# Designing a minibinder against a copper(I)-binding protein

The target is a copper(I)-binding protein from Rhodobacterales. The site consists of beta strands and neighbouring loops, bearing methionines, histidines and arginines.

Target sequence: MFKTFAKAIQSLSVALLMGLPMASSAQQLSENASIVVESPWARASLGMSRPGGAYLTVRNEGSDQISLIGLRAEISGMASIHETRTNSDGVSSMAPADDIVIPPGGMFALEPGGYHAMLMQLQSPLVEGETFPLTLLFSDGTELEITVPVLGIGARGPEG

Starting binder, 93 residues: NPEPLKVKVKVEFDPKDPIRGVTITATEIGDEEFSIDVELDVKEKYRELVKDILTMNAYQAMLQYKKTGDKEAAIKYLEESIRLLRDALRALE

All structures and outcomes here are computed, and none is measured by experiment.

In the starting model, binder strand 1 pairs with the target strand carrying S92 and M94. Binder helix 1 lies across target R43, H82 and H116, while helix 2 meets target loops at R50 and I153. Each variant is compared with the baseline, the best design so far, and substitutions always refer to the binder.

## K10->A/M56->N/L85->Y

Binder K10 rests on target V91, M56 on target G53 and H116, and L85 grazes target L46. In which direction does predicted binding move with K10->A/M56->N/L85->Y?

Result: Downward, so the baseline stays.

N56 hydrogen-bonds to target H116 and Y85 lies against target L46 and I153, but A10 hardly reaches target V91, and binder I53 and L84 lose packing. The new hydrogen bond may not repay the lost nonpolar contact, though no single substitution can be blamed.

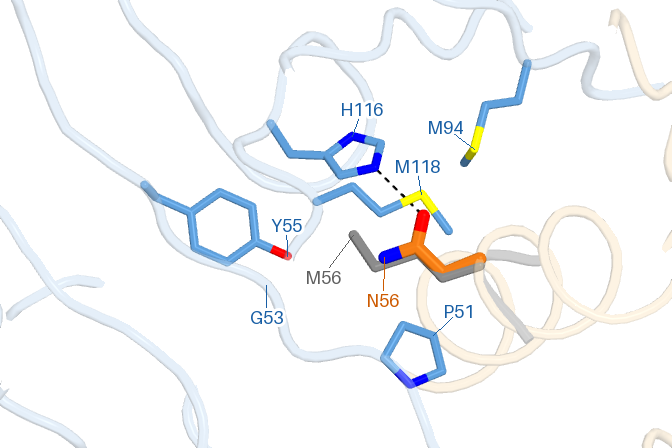
M56->N, with the old side chain in gray, the new one in orange and target residues, including G53, M94 and H116, in blue. In every panel, a dashed line is a polar contact in that particular model; the text counts only contacts that most of the models share.

## Y46->S/I53->F/N57->L

In binder helix 1, Y46 skims target R156, I53 sits against target R43 and I153, and N57 meets target P51. Is Y46->S/I53->F/N57->L predicted to be favourable or unfavourable for binding?

Result: Neither; it looks neutral and is not kept.

F53 has the same partners as the isoleucine, L57 shifts to target R50, and S46 remains marginal. The larger hydrophobic groups seem to find little new to cover.

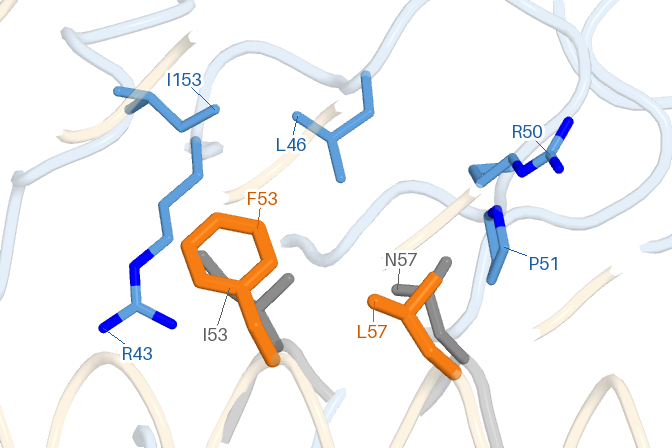
I53->F and N57->L beside target R43, R50, P51 and I153.

## Y77->S

Binder Y77, in helix 2, lies on target R50 and hydrogen-bonds to the backbone of target S49, while its own backbone bonds to R50. Is Y77->S positive, negative or null for predicted affinity?

Result: Null, most likely. The baseline keeps Y77.

Serine preserves only the backbone bond. However, binder Q60 now bonds to the target S49 backbone and L63 reaches target M120, which may make up for the missing ring.

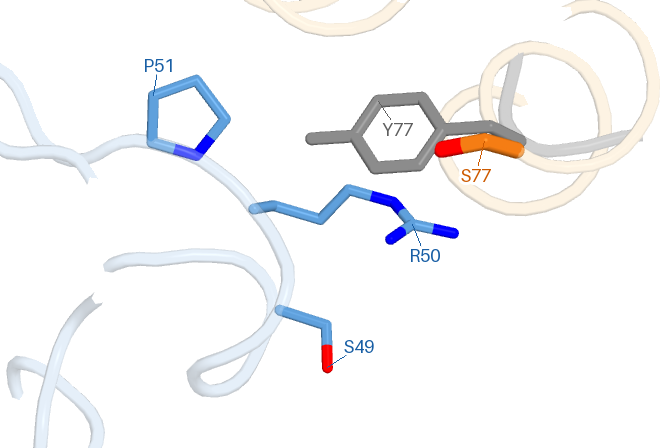
Y77->S beside target S49, R50 and P51.

## D52->E/T55->I/L92->D

Binder D52 forms a salt bridge with target R43 and a hydrogen bond with target Y55. T55 of the binder touches target M94, and L92, ending helix 2, touches target I153. Is the D52->E/T55->I/L92->D variant predicted to bind more strongly?

Result: Yes, it appears to, and it becomes the baseline.

The longer E52 keeps the salt bridge and trades the Y55 bond for contact with target P112. I55 covers target S92 as well as M94, and D92 still meets target I153. Isoleucine plausibly suits the greasy methionine better than threonine does, but the credit belongs to the set.

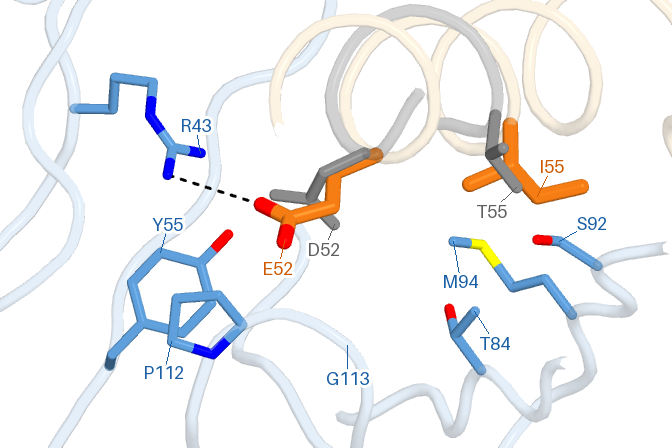
D52->E and T55->I with target R43, Y55, S92, M94 and P112.

## Y46->M

Binder Y46 only brushes target G154 and R156. What is the predicted binding outcome of Y46->M?

Result: A reduction, so tyrosine stays.

M46 is equally peripheral. Binder D92 comes near the like-charged target E128, while M56 gains packing. These contacts do not clearly explain the loss, especially as serine was tolerated here alongside other changes.

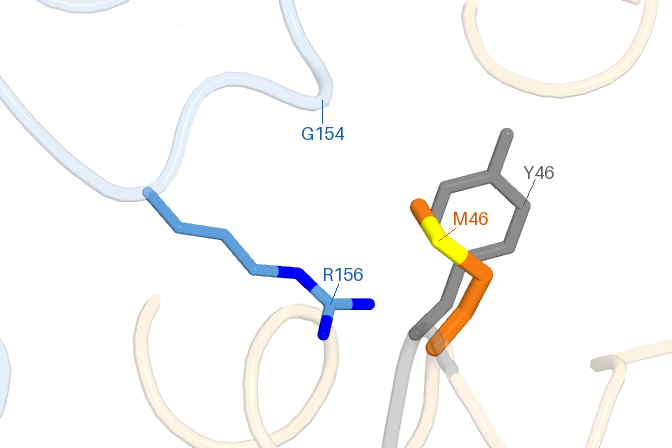
Y46->M near target G154 and R156.

## A88->D

Binder A88, in helix 2, sits against target I153. Which way does A88->D send predicted binding?

Result: Downward; binding deteriorates in the model and A88 stays.

D88 presses on target L46 and I153, and binder L84 loses target R50. A carboxylate between hydrophobic side chains probably gives up water without gaining a charged partner.

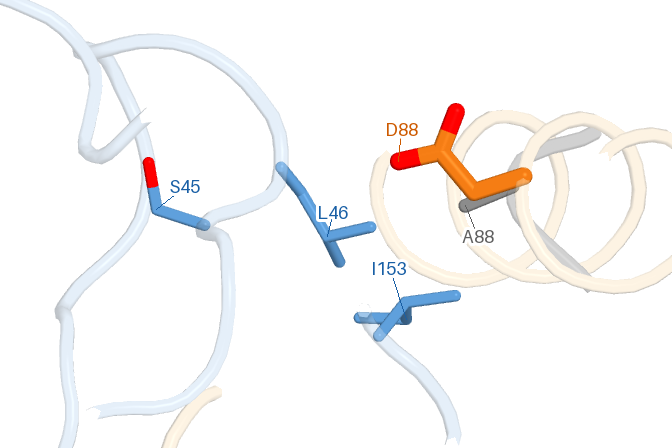
A88->D with target S45, L46 and I153.

## K45->R

Binder K45, in helix 1, hydrogen-bonds through its backbone to target R156. Is K45->R favourable or unfavourable for modelled binding?

Result: Unfavourable, and lysine is retained.

R45 keeps both the positive charge and the backbone bond, so the contacts leave this result unexplained.

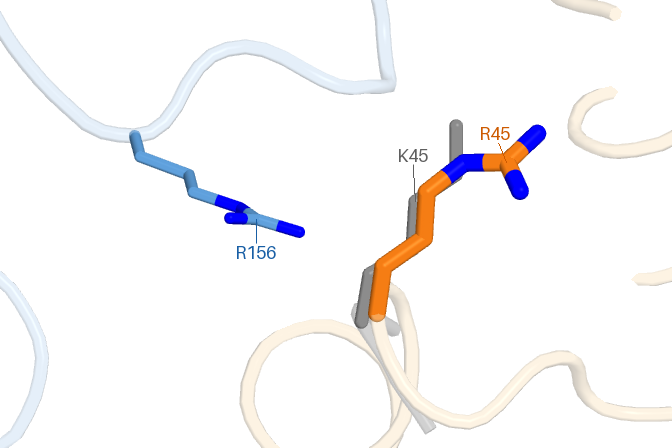
K45->R beside target R156.

## V7->Q/Y77->E/L89->N

Binder V7 pairs backbone to backbone with target M94, Y77 engages target S49 and R50, and L89 leans on target I153. How does V7->Q/Y77->E/L89->N rate for predicted affinity?

Result: Negative, most likely. The baseline holds.

E77 gains a salt bridge with target R50, but Q7 and N89 make no lasting target contact, and binder A88 and D92 leave target I153. Since removing the Y77 ring alone was neutral, the lost strand pairing and helix packing are the likelier causes.

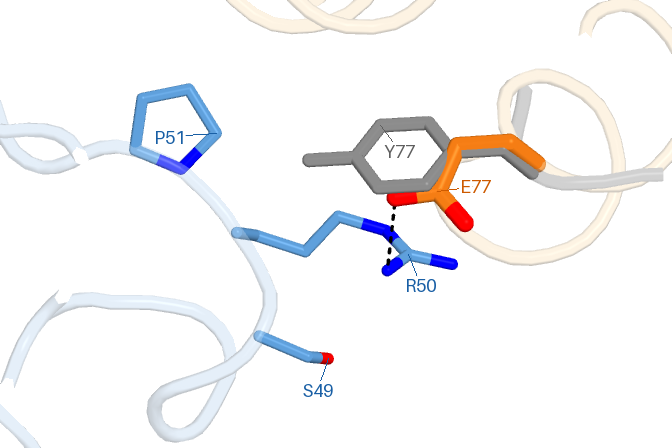
Y77->E with target S49, R50 and P51.

## L49->F

Binder L49, in helix 1, fits against target R43 and G154. Is the L49->F variant expected to bind more strongly?

Result: No, it appears to bind more weakly, so leucine stays.

F49 keeps target R43 but exchanges G154 for I153. Farther away, binder M56 loses target G53, Q60 loses target P51, and Y77 loses its bond to target S49. The bulky ring may disturb how both helices sit.

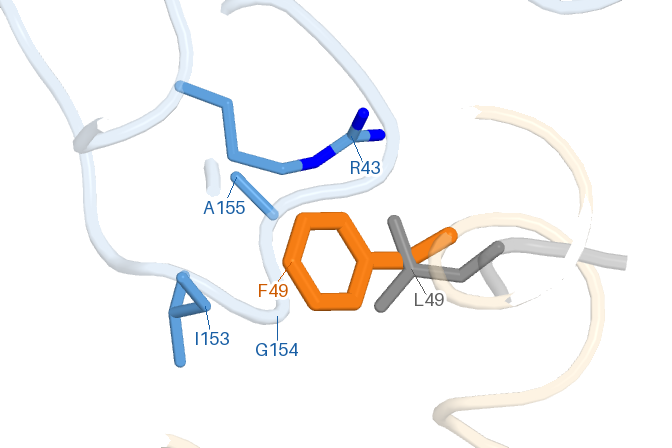
L49->F among target R43, I153, G154 and A155.

## V7->W

Binder V7 pairs with target M94 through the backbone. What does V7->W do to predicted binding?

Result: It reduces it, and V7 remains.

W7 merely grazes target S92. The M94 pairing disappears, as do the contacts of binder P4 and K6 with target P96 and A95. Beta-branched valine favours strands and may hold this one in place better than tryptophan or glutamine, so a side chain can matter even when the contact is through the backbone.

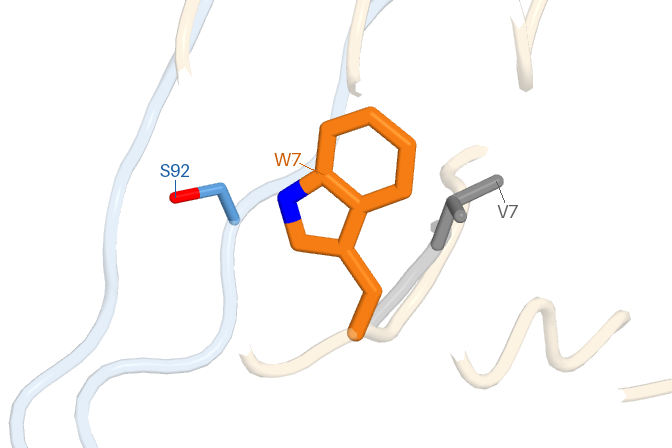
V7->W near target S92, with the old binder laid onto the new pose.

## K6->G/I53->E/L85->E

Binder K6 lies on target A95. Binder I53 now only skims target R43, L46 and I153, and L85 skims L46. Does predicted binding move up or down with K6->G/I53->E/L85->E?

Result: Down, leaving the baseline in place.

E53 forms salt bridges with target R43 and R50, and E85 with R50, but binder E52 loses its own bridge to R43. G6 has little contact with the target. Crowded acids may compete for the arginines, and flexible glycine may loosen the strand; these effects cannot be separated here.

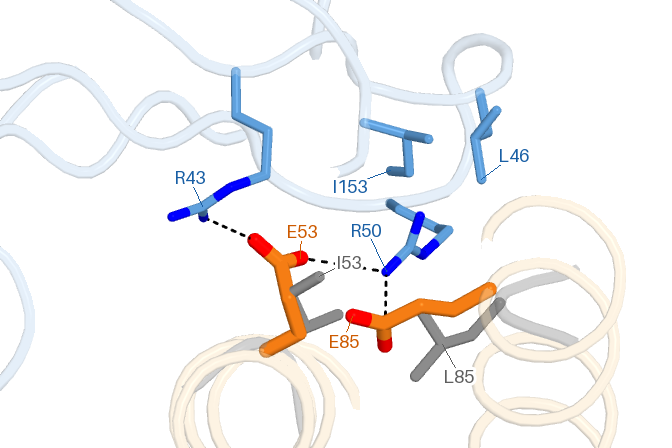
I53->E and L85->E with target R43, L46, R50 and I153.

## V7->W/I55->L/Y77->T

Binder V7 pairs with target M94, I55 covers target S92 and M94, and Y77 holds target S49 and R50. Do the predictions find V7->W/I55->L/Y77->T favourable for binding?

Result: No, unfavourable, and it is set aside.

The strand slips register, with binder V9 now pairing with target M94 and V11 with target S92. L55 adds target S93, while T77 keeps only the backbone bond to target R50. V7->W fared worse on its own too, so it may account for the decline.

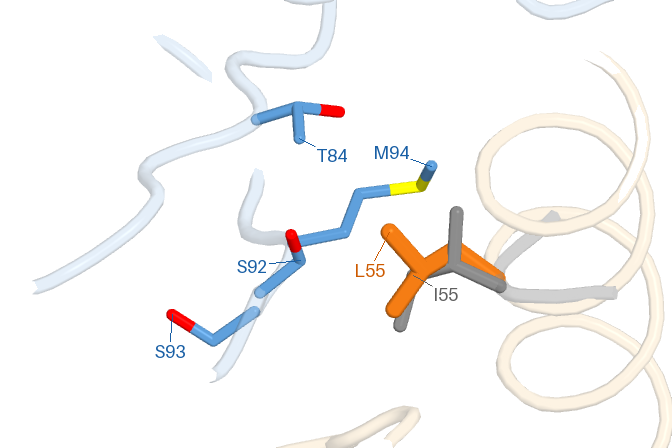
I55->L with target T84, S92, S93 and M94.

## K6->W

Binder K6, in strand 1, contacts target A95. Is K6->W positive, negative or null for computed affinity?

Result: Negative, most likely, so lysine stays.

W6 spreads over target R85, S93, M94 and A95. The contacts offer no reason for the drop, and show that touching more of the target need not help.

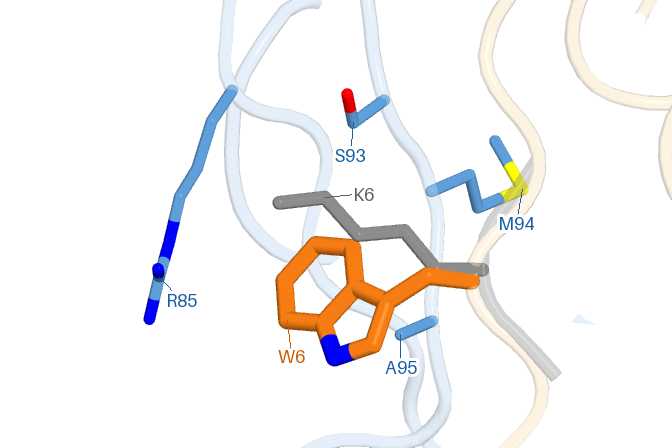
K6->W against target R85, S93, M94 and A95.

## S35->E

Binder S35, in strand 3, has no lasting contact with the target. Is the S35->E variant predicted to bind more strongly?

Result: Yes, it appears to, and it becomes the baseline.

E35 lies against target V91, and the pose changes so that strand 3 takes over from strand 1. Binder F34 replaces V7 in pairing with target M94, while E32 and E33 replace P4 and K6 on target P96 and A95. Since E35 forms no salt bridge, the gain probably comes from this rearrangement.

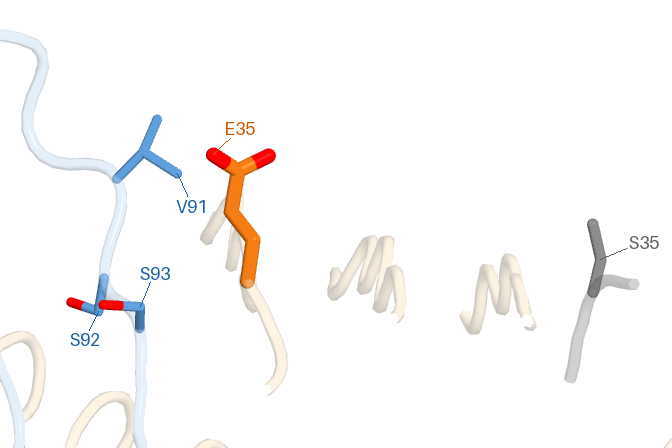
S35->E near target V91, S92 and S93, with the old binder laid onto the new pose.

## I36->T/I55->L/Y59->F

Binder I36 pairs with the backbone of target S92, and I55 rests on that serine. Binder Y59 hydrogen-bonds to target H82 and nestles against H82, M94 and M118. What is the predicted binding outcome of I36->T/I55->L/Y59->F?

Result: A large reduction, so the baseline stands.

T36 loses steady contact, and the pairing reverts to strand 1. L55 and F59 both touch more of the target, but phenylalanine lacks the hydroxyl that bonded to target H82. Losing that bond and the strand 3 pairing may both contribute, though no substitution is tested alone.

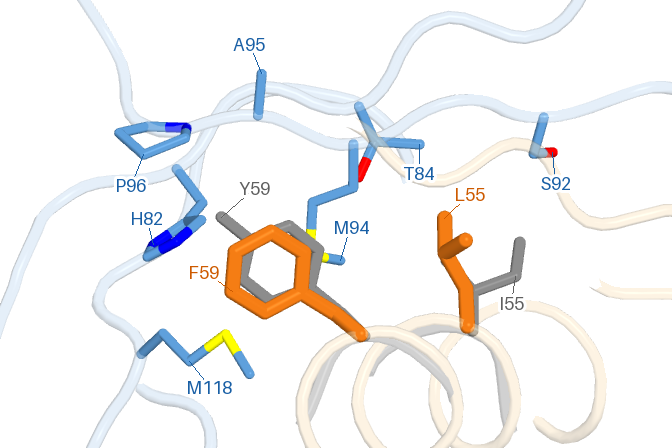
Y59->F and I55->L with target H82, T84, S92, M94 and M118.

## The resulting design

The best design carries S35->E/D52->E/T55->I/L92->D. It is predicted to bind far better than the starting binder, and its interface is modelled with confidence.

Final sequence: NPEPLKVKVKVEFDPKDPIRGVTITATEIGDEEFEIDVELDVKEKYRELVKEILIMNAYQAMLQYKKTGDKEAAIKYLEESIRLLRDALRADE

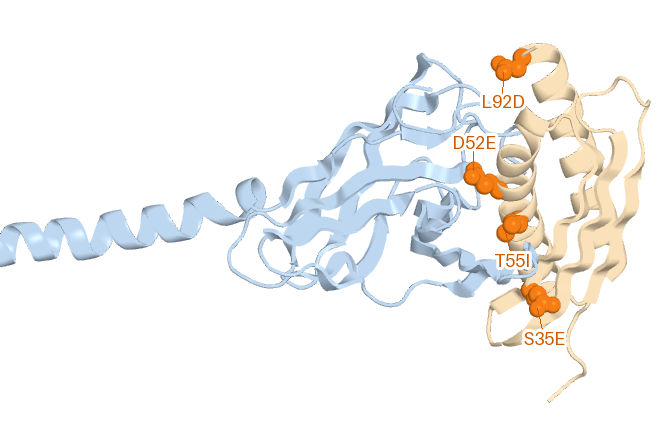
The whole final complex, with the target in pale blue, the binder in pale orange and the side chains that differ from the start as orange spheres.

## What this target wants from a binder

The predictions favour a binder strand paired with the backbone of target S92 and M94, best supplied here by I36 and F34, with E35 against target V91.

In binder helix 1, they favour leucine at 49, an acid at 52 for target R43, and hydrophobic I55 and M56 against target S92 and H116 respectively. Y59 offers a ring for target M94 and M118 and a hydroxyl for target H82. Support for positions 52, 55, 56 and 59 comes only from combined substitutions.

In binder helix 2, they favour nonpolar L84, L85 and A88 over target L46 and I153, although the terminal D92 is accommodated. Binder E80 and S81 attend target R50, and the ring of Y77 appears dispensable.

The models argue against a charge at binder position 88, extra bulk at 49, and tryptophan at 6 or 7 when strand 1 does the pairing. Variants adding acids around target R43 and R50 also fare worse: new salt bridges and broader contact do not reliably improve predicted binding when existing pairing and packing are lost.